Sequential edits to a nanobody against a bacterial SRPBCC family protein: a supplementary note

An aromatic side chain on a loop, a phenylalanine lying next to an arginine, was the most distinctive feature of the site examined here. The target was a bacterial SRPBCC family protein, and the binder was a nanobody (VHH). Binding was never measured: the structures and the effects of every edit were computed by a structure prediction model. Residues were numbered sequentially along each chain as shown, not by an antibody scheme.

Target sequence: MIQGVTISFLNTAVSRSFRSPCSHIWELLTDTATWPRWGPSVKAVECGNRFIRQGTEGRVKTAGGIWLPFIITGYDEGRFWSWKVAGIPATGHRLEPRGDGLCQLTFEVPLLAAPYAYICKIALDRIAGILE

Starting nanobody sequence: EVQLVESGGGLVQAGGSLRLFCAASGFTFSSYHTAWLRQAPGKRREWVALIYKSGITFYADSVKDRFTISRDNAKNTVSLQMNSLKPEDTAIYFCARLKGNEVDLWGQGTQVTVSS

Folding the sequences together gives this model.
């Protein structure tokens, strides 16, 4: 059972609200050096740019030890980014201010990868642990 | 007018400590991510430590638990405490300000030499 999962027409979404400005969460999401600390599927990153933007390319080492190429395919500064890994559309990452000092982070998971939503829930919990 | 000035570099024996300082003029550090990078002879400039606007810090694995980045908002300085120094820490150390996802301001660098 996947808690916090919302199914939309094109995606499964996993969300968590944070008592942090969206900008603080954005710092972590875009800093490739932090990905292994909060992304359970990412053990290491090789990227020429520390911080991502539209079109940034690099490689991630999977939990199984295999390096896969990635490219940032969607990027809206401070709000959203998405990527492809090994040529396959992967997670979208969306921030929405919620008022009262809250920011909601949503991981958008393609429907064909819906079981990955559990991994995204773990990632949200880890991000909360870093920001606290 | 907008600039970063590093200080505190020098020669130190292995196992020793050194504290670097970076002073800002024309802006406040609390409004930016700030980093220390270093460049050893014949090598690429590499990230050493970063402090976000938020105050959250990150370190390269090679310096984790030995180096501490901190920010003093009252003095408008960022510092790098370097303990248990090793010869492989020998490098020119640069203070850098980040704007968005890029370094947009560099200091001139300060030499740190660790003798065995």
């Amino acid at each position: 059972m996947i808690q916090g999962v919302t199914i939309s027409f094109l995606n499964t979404a996993v969300s968590r609200s944070f008592r942090s400005p969206c900008s603080h969460i954005w710092e972590l999401l875009t800093d490739t050096a932090t990905w292994p600390r909060w992304g359970p599927s990412v053990k290491a990153v090789e990227c020429g740019n520390r911080f991502i933007r539209q079109g940034t390319e690099g490689r991630v080492k999977t939990a199984g030890g295999i390096w896969l190429p990635f490219i940032i395919t969607g990027y809206d500064e401070g709000r959203f980014w998405s990527w492809k890994v090994a040529g396959i559309p992967a997670t979208g990452h969306r921030l929405e201010p919620r008022g009262d000092g809250l920011c909601q982070l949503t991981f958008e998971v393609p429907l064909l990868a819906a079981p990955y939503a559990y991994i995204c829930k773990i990632a949200l919990d880890r991000i909360a642990g870093i920001l606290e | 007018e907008v600039q970063l000035v590093e200080s505190g570099g020098g020669l130190v024996q292995a196992g020793g400590s050194l504290r670097l300082f970076c002073a800002a003029s024309g802006f406040t550090f609390s409004s930016y991510h700030t980093a220390w990078l270093r460049q050893a002879p014949g090598k690429r400039r590499e990230w050493v430590a970063l402090i976000y606007k938020s105050g959250i810090t990150f370190y390269a694995d090679s310096v984790k638990d030995r180096f501490t980045i901190s920010r003093d908002n009252a003095k408008n300085t960022v510092s790098l405490q370097m303990n248990s120094l090793k010869p492989e820490d020998t490098a020119i150390y640069f203070c850098a300000r980040l704007k968005g996802n890029e370094v947009d301001l560099w200091g001139q660098g300060t030499q740190v030499t660790v003798s065995s």

The phenylalanine was the target's F51, and its neighbour was R50. In the starting model, the binder's L50, Y52, L98 and N101 all lay against F51, while W47 lay against R50. Y52 and S54, both in CDR2, hydrogen-bonded to the target's D31 and E27 respectively. F58, also in CDR2, rested on L28, T34 and R37, H33 in CDR1 touched E27, and E102 in CDR3 formed a salt bridge with R53. Each variant below was compared with the incumbent, the best design at that point.

The first edit was F to M at position 58, near the end of CDR2. In this variant, predicted recognition of the target was better, and the edit was carried forward. F58 had touched the target's L28, T34 and R37; M58 kept T34 and R37 but lost L28. The contacts therefore do not explain the gain, although a flexible, apolar M may have settled more easily than a rigid ring.

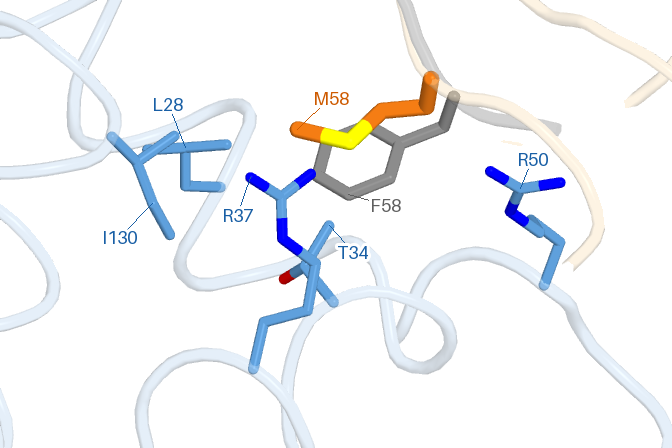
The F to M edit at position 58, with the old side chain in gray, the new one in orange and target residues including L28, T34 and R37 in blue. Only one of the repeated predictions is pictured each time, with dashes for its possible hydrogen bonds; the text goes by what most predictions agree on, which may be fewer bonds.

The next variant combined Y to L at position 52 with I to Y at position 56, both in CDR2. Its recognition of the target was predicted to be far poorer than the incumbent's, and neither edit was kept. Y52 had contacted E27, D31 and F51 and hydrogen-bonded to D31, whereas I56 had only grazed E27 and L131. The model offered no reliable placement for the new residues. L cannot form a side-chain hydrogen bond, which may have contributed, but the two edits were not separated.

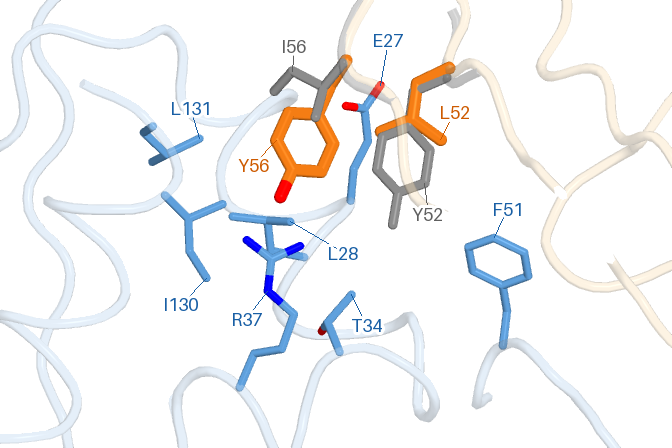
The Y to L edit at position 52 and the I to Y edit at position 56, laid onto the earlier design's pose, with target residues including E27, F51 and L131.

L to P at position 50, at the start of CDR2, came next. In the presence of this edit, predicted binding to the target appeared greatly diminished, and the incumbent stayed. L50 had made only light contact with the target's D31, R50 and F51, and no trustworthy pose emerged for P50. The rigid P ring may have disturbed the local backbone, a larger effect than the lost contacts alone would suggest.

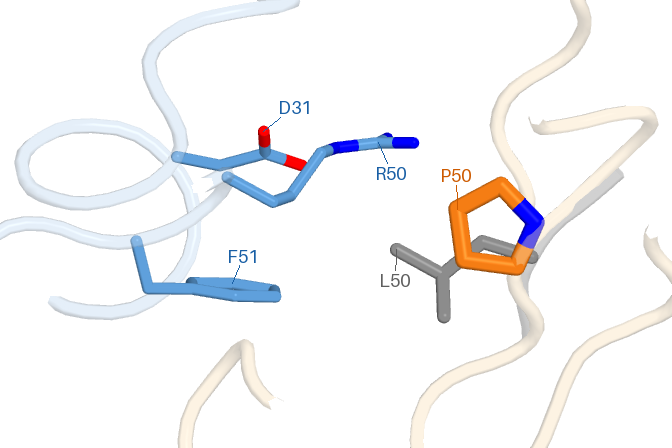
The L to P edit at position 50, laid onto the earlier design's pose, with the target's D31, R50 and F51.

The following edit was S to D at position 54 in CDR2. In this variant, predicted recognition of the target was much poorer, and S54 was retained. S54 had rested against the target's H24 and hydrogen-bonded to E27. D54 could not be placed with confidence. A likely reason is charge, since D would bring a second negative group close to E27.

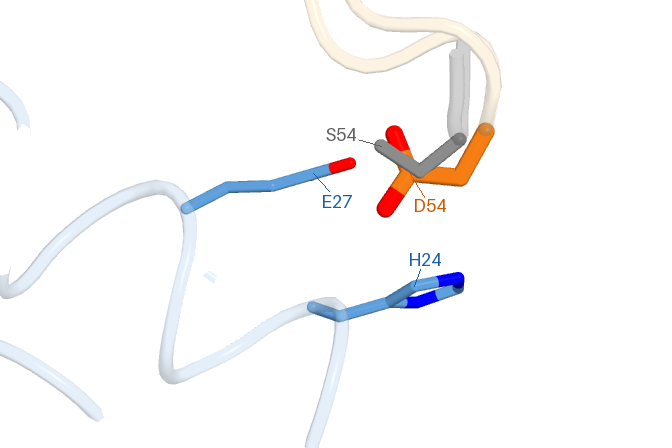
The S to D edit at position 54, laid onto the earlier design's pose, with the target's H24 and E27.

Position 50 was then edited from L to G. Recognition of the target was predicted to be far poorer than with the incumbent, which was left unchanged. The light contacts of L50 with D31, R50 and F51 had no dependable replacement in the model. G has no side chain to offer F51 and makes the backbone more flexible, and either property could have contributed.

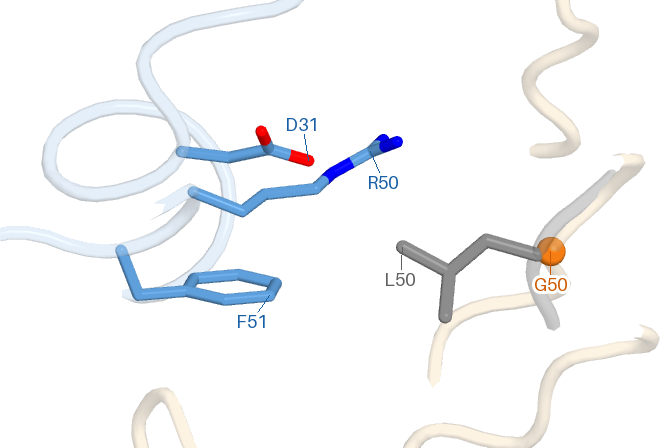
The L to G edit at position 50, with the target's D31, R50 and F51.

Y to P at position 52 was the next edit. In its presence, predicted binding to the target appeared severely diminished, and Y52 was kept. The incumbent's Y52 had touched E27, D31 and F51 and hydrogen-bonded to D31; P52 had no settled position in the model. P has neither an aromatic ring nor a hydroxyl, so it could not replace what Y supplied.

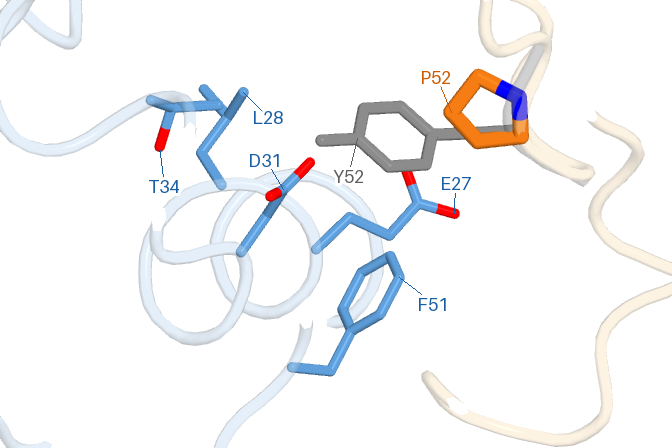
The Y to P edit at position 52, laid onto the earlier design's pose, with target residues including E27, D31 and F51.

A narrower edit at the same position followed, Y to F. In this variant, predicted recognition of the target was much poorer, and the edit was dropped. F keeps the aromatic ring that had met E27, D31 and F51 but lacks the hydroxyl, so its side chain cannot hydrogen-bond to D31. Although the pose of F52 was unreliable, the comparison suggests that the ring alone was not enough.

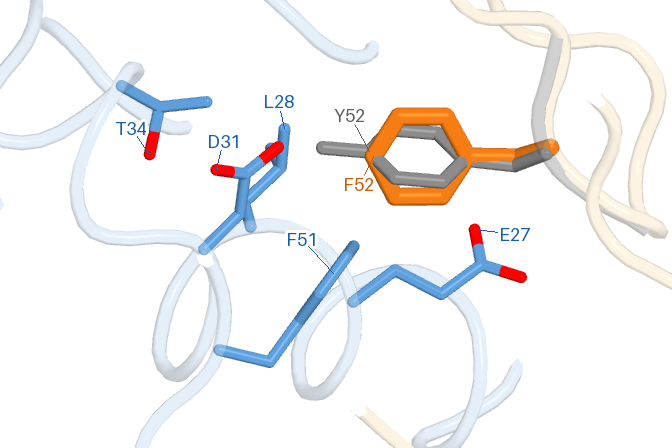
The Y to F edit at position 52, laid onto the earlier design's pose, with target residues including E27, D31 and F51.

Two edits were then made together: H to W at position 33 in CDR1, and M to F at position 58. Recognition of the target was predicted to be far poorer than with the incumbent, and neither edit was adopted. H33 had touched E27 and F51, and M58 had touched T34 and R37; neither new residue was placed convincingly. F58 was the starting residue and had cost less on its own, so much of the loss probably came from W33, whose bulk may not have fitted.

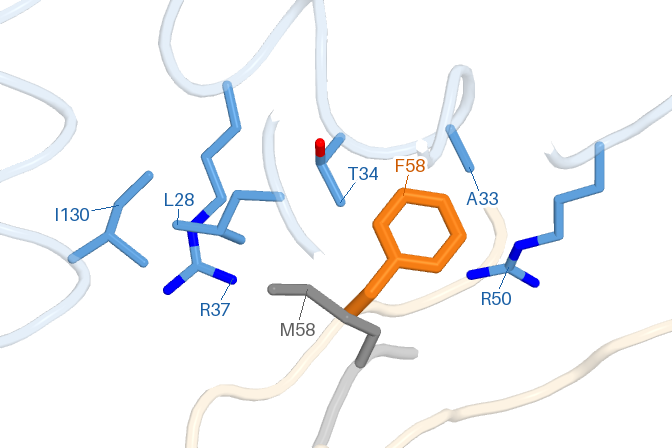
The M to F edit at position 58, with target residues including A33, T34 and R37.

The next edit was L to V at position 50. In its presence, predicted binding to the target appeared greatly enhanced, and V50 entered the incumbent. V50 still grazed R50 and F51 but no longer reached D31. Elsewhere, N101 gained contacts with I52 and R53, while M58 lost R37. V is apolar like L but smaller, which may have eased the fit beside F51, though such small contact changes do not fully account for so large a gain.

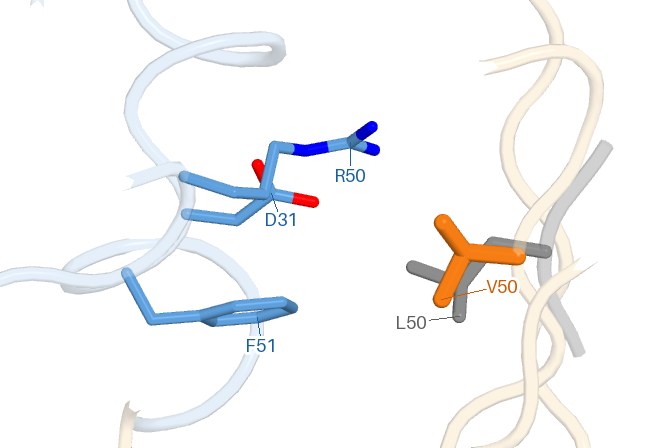
The L to V edit at position 50, with the target's D31, R50 and F51.

Y to S at position 59, beyond the centre of CDR2, was examined next. In this variant, predicted recognition of the target was essentially intact, and with no clear advantage the edit was not carried forward. Y59 had no steady contact with the target. S59 formed a hydrogen bond to R37 through its backbone, while N101 lost its contact with R53. These small changes may have offset each other.

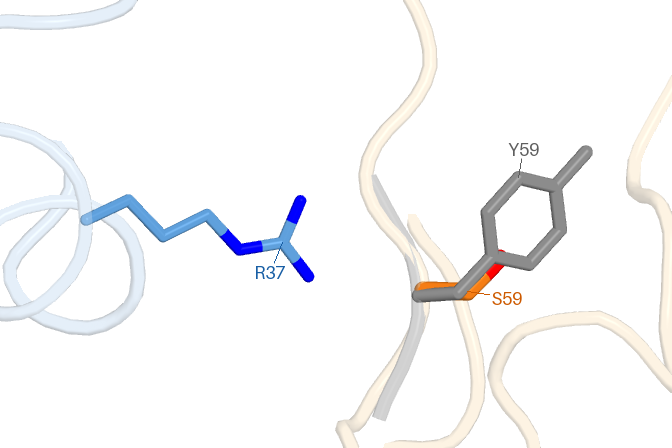
The Y to S edit at position 59, with the target's R37.

Position 52 was edited again, this time from Y to N. Recognition of the target was predicted to be far poorer than with the incumbent, so Y52 remained. Y52 had contacted E27, D31 and F51 and hydrogen-bonded to D31, and N52 had no credible placement. N can hydrogen-bond but is smaller and not aromatic, which suggests that polarity without the ring was also insufficient.

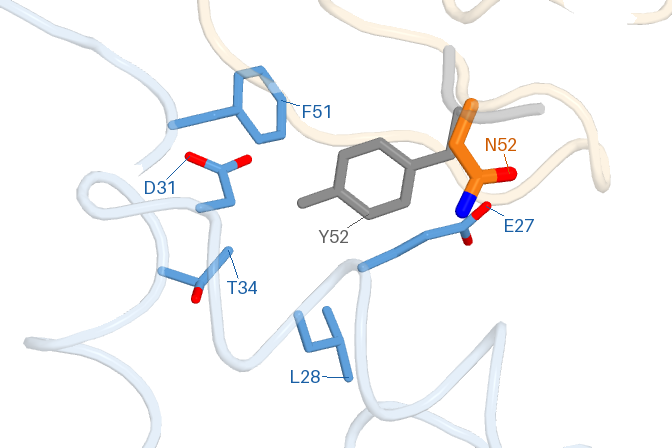
The Y to N edit at position 52, laid onto the earlier design's pose, with target residues including E27, D31 and F51.

The next variant paired S to N at position 54 with N to Y at position 101 in CDR3. In the presence of both edits, predicted binding to the target appeared greatly diminished, and neither was retained. S54 had touched H24 and hydrogen-bonded to E27; N101 had touched F51, I52 and R53, and its side chain had hydrogen-bonded to the backbone of I52. Both new residues are larger, and crowding is plausible, but the model gave no sound pose and the edits cannot be judged separately.

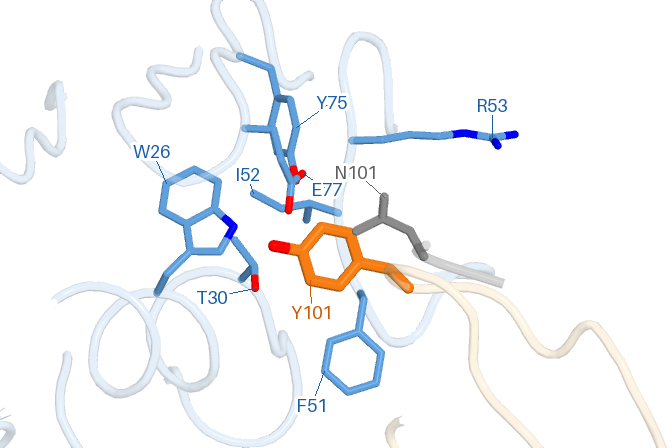
The N to Y edit at position 101, laid onto the earlier design's pose, with target residues including F51, I52 and R53.

S to H at position 54 followed. In this variant, predicted recognition of the target was much poorer, and the edit was set aside. S54 had met H24 and hydrogen-bonded to E27 through both its backbone and its side chain. H54 was not placed reliably; its larger ring may have been too bulky where the small S had fitted.

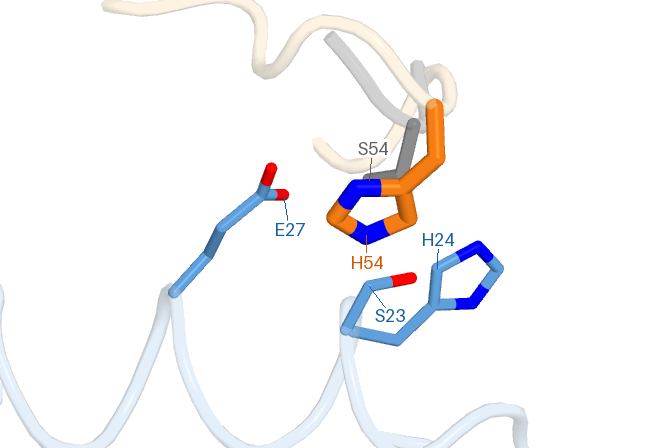
The S to H edit at position 54, with the target's S23, H24 and E27.

H to W at position 33 then returned, now paired with M to Y at position 58. Recognition of the target was predicted to be far poorer than with the incumbent, which stood. H33 had touched E27 and F51, and M58 had touched T34. Neither replacement had a dependable pose. Both edits put larger aromatic residues into the interface, which may have been unfavourable, but their shares in the loss remain unknown.

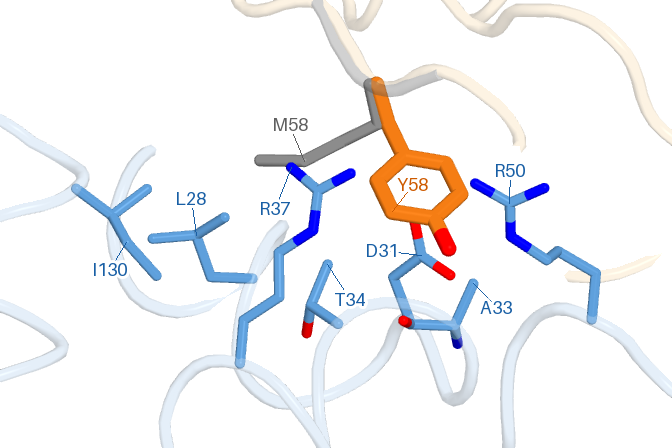
The M to Y edit at position 58, laid onto the earlier design's pose, with target residues including A33, T34 and R37.

The next edit was K to N at position 53 in CDR2. In its presence, predicted binding to the target appeared greatly diminished, and K53 was kept. K53 had only grazed E27, so its contacts alone do not explain the size of the loss. N is neutral, and losing a positive charge near the negative E27 may have mattered.

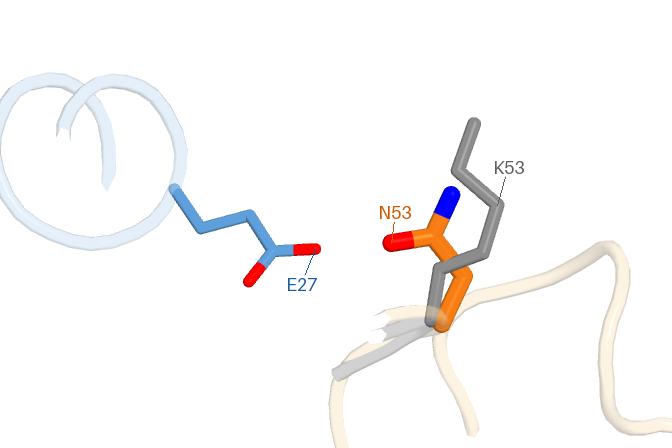
The K to N edit at position 53, laid onto the earlier design's pose, with the target's E27.

V to L at position 50 and Y to L at position 52 were then introduced together. In this variant, predicted recognition of the target was much poorer, and both edits were rejected. V50 had grazed R50 and F51, while Y52 had contacted E27, D31 and F51 and hydrogen-bonded to D31. The return to L50 reversed an earlier gain, and L52 gave up the polar, aromatic character of Y. Both may have contributed, and no reliable pose separated them.

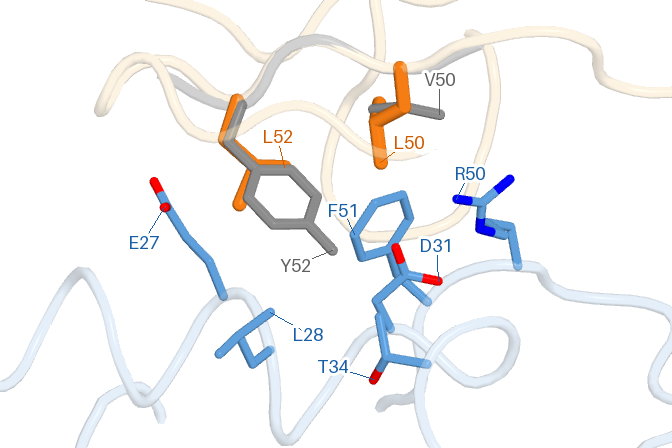
The Y to L edit at position 52 and the V to L edit at position 50, laid onto the earlier design's pose, with target residues including E27, D31, R50 and F51.

Another pair joined V to D at position 50 with E to V at position 102 in CDR3. Recognition of the target was predicted to be improved over the incumbent, and both edits were carried forward. D50 formed a salt bridge with the target's R50, in keeping with their opposite charges, whereas V102 gave up E102's salt bridge with R53. The pose also shifted: Y52 gained a hydrogen bond to R50 and lost F51, W47 gained F51, K53 gained a backbone hydrogen bond to E27, and H33 lost E27. The gain cannot be assigned to either edit alone.

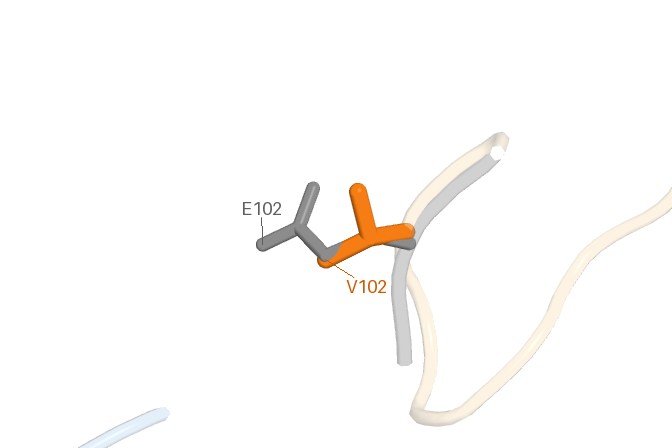
The E to V edit at position 102, with the old binder laid onto the new pose and no target residue close enough to be drawn.

That variant was the best design overall, and it was predicted to be far better than the starting nanobody. It differed from the start at three positions, with D50, M58 and V102.

Best nanobody sequence: EVQLVESGGGLVQAGGSLRLFCAASGFTFSSYHTAWLRQAPGKRREWVADIYKSGITMYADSVKDRFTISRDNAKNTVSLQMNSLKPEDTAIYFCARLKGNVVDLWGQGTQVTVSS

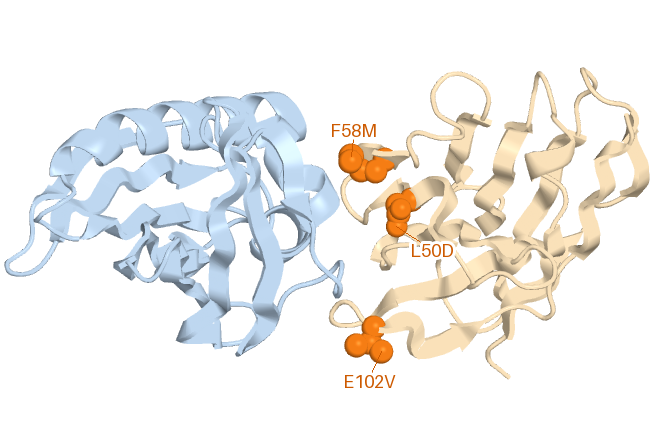
The whole final complex, with the target in pale blue, the binder in pale orange and the side chains that differ from the start as orange spheres.

Taken together, the predictions favoured a binder that met this target mainly through CDR2, with support around F51. Position 52 had the clearest requirement: Y, with both its ring and its hydroxyl, facing E27, D31 and R50. F, N and P each failed there alone, and L failed in both combinations tried. Position 54 favoured a small, polar S beside H24; D and H were poor, and N was poor in company with another edit. Position 53 favoured a positively charged K near E27.

Position 50 favoured a compact side chain suited to R50 and F51. V was better than L, and D was better still in combination with V102, while G and P were poor. Position 58 favoured a flexible, apolar M near A33, T34 and R37; F was weaker, and Y was tried only alongside W33. Around F51, the predictions supported keeping H33, W47, L98 and N101, although W47 and L98 were never edited, and H33 and N101 were edited only in pairs. I56, which lay against L28, I130 and L131 in the best model, was likewise changed only in a pair. The salt bridge from E102 to R53 appeared dispensable once D50 was present. The edits to avoid, on these predictions, were those that stripped Y52 of its ring or hydroxyl, added charge or bulk at position 54, removed the charge of K53, or placed G or P at position 50.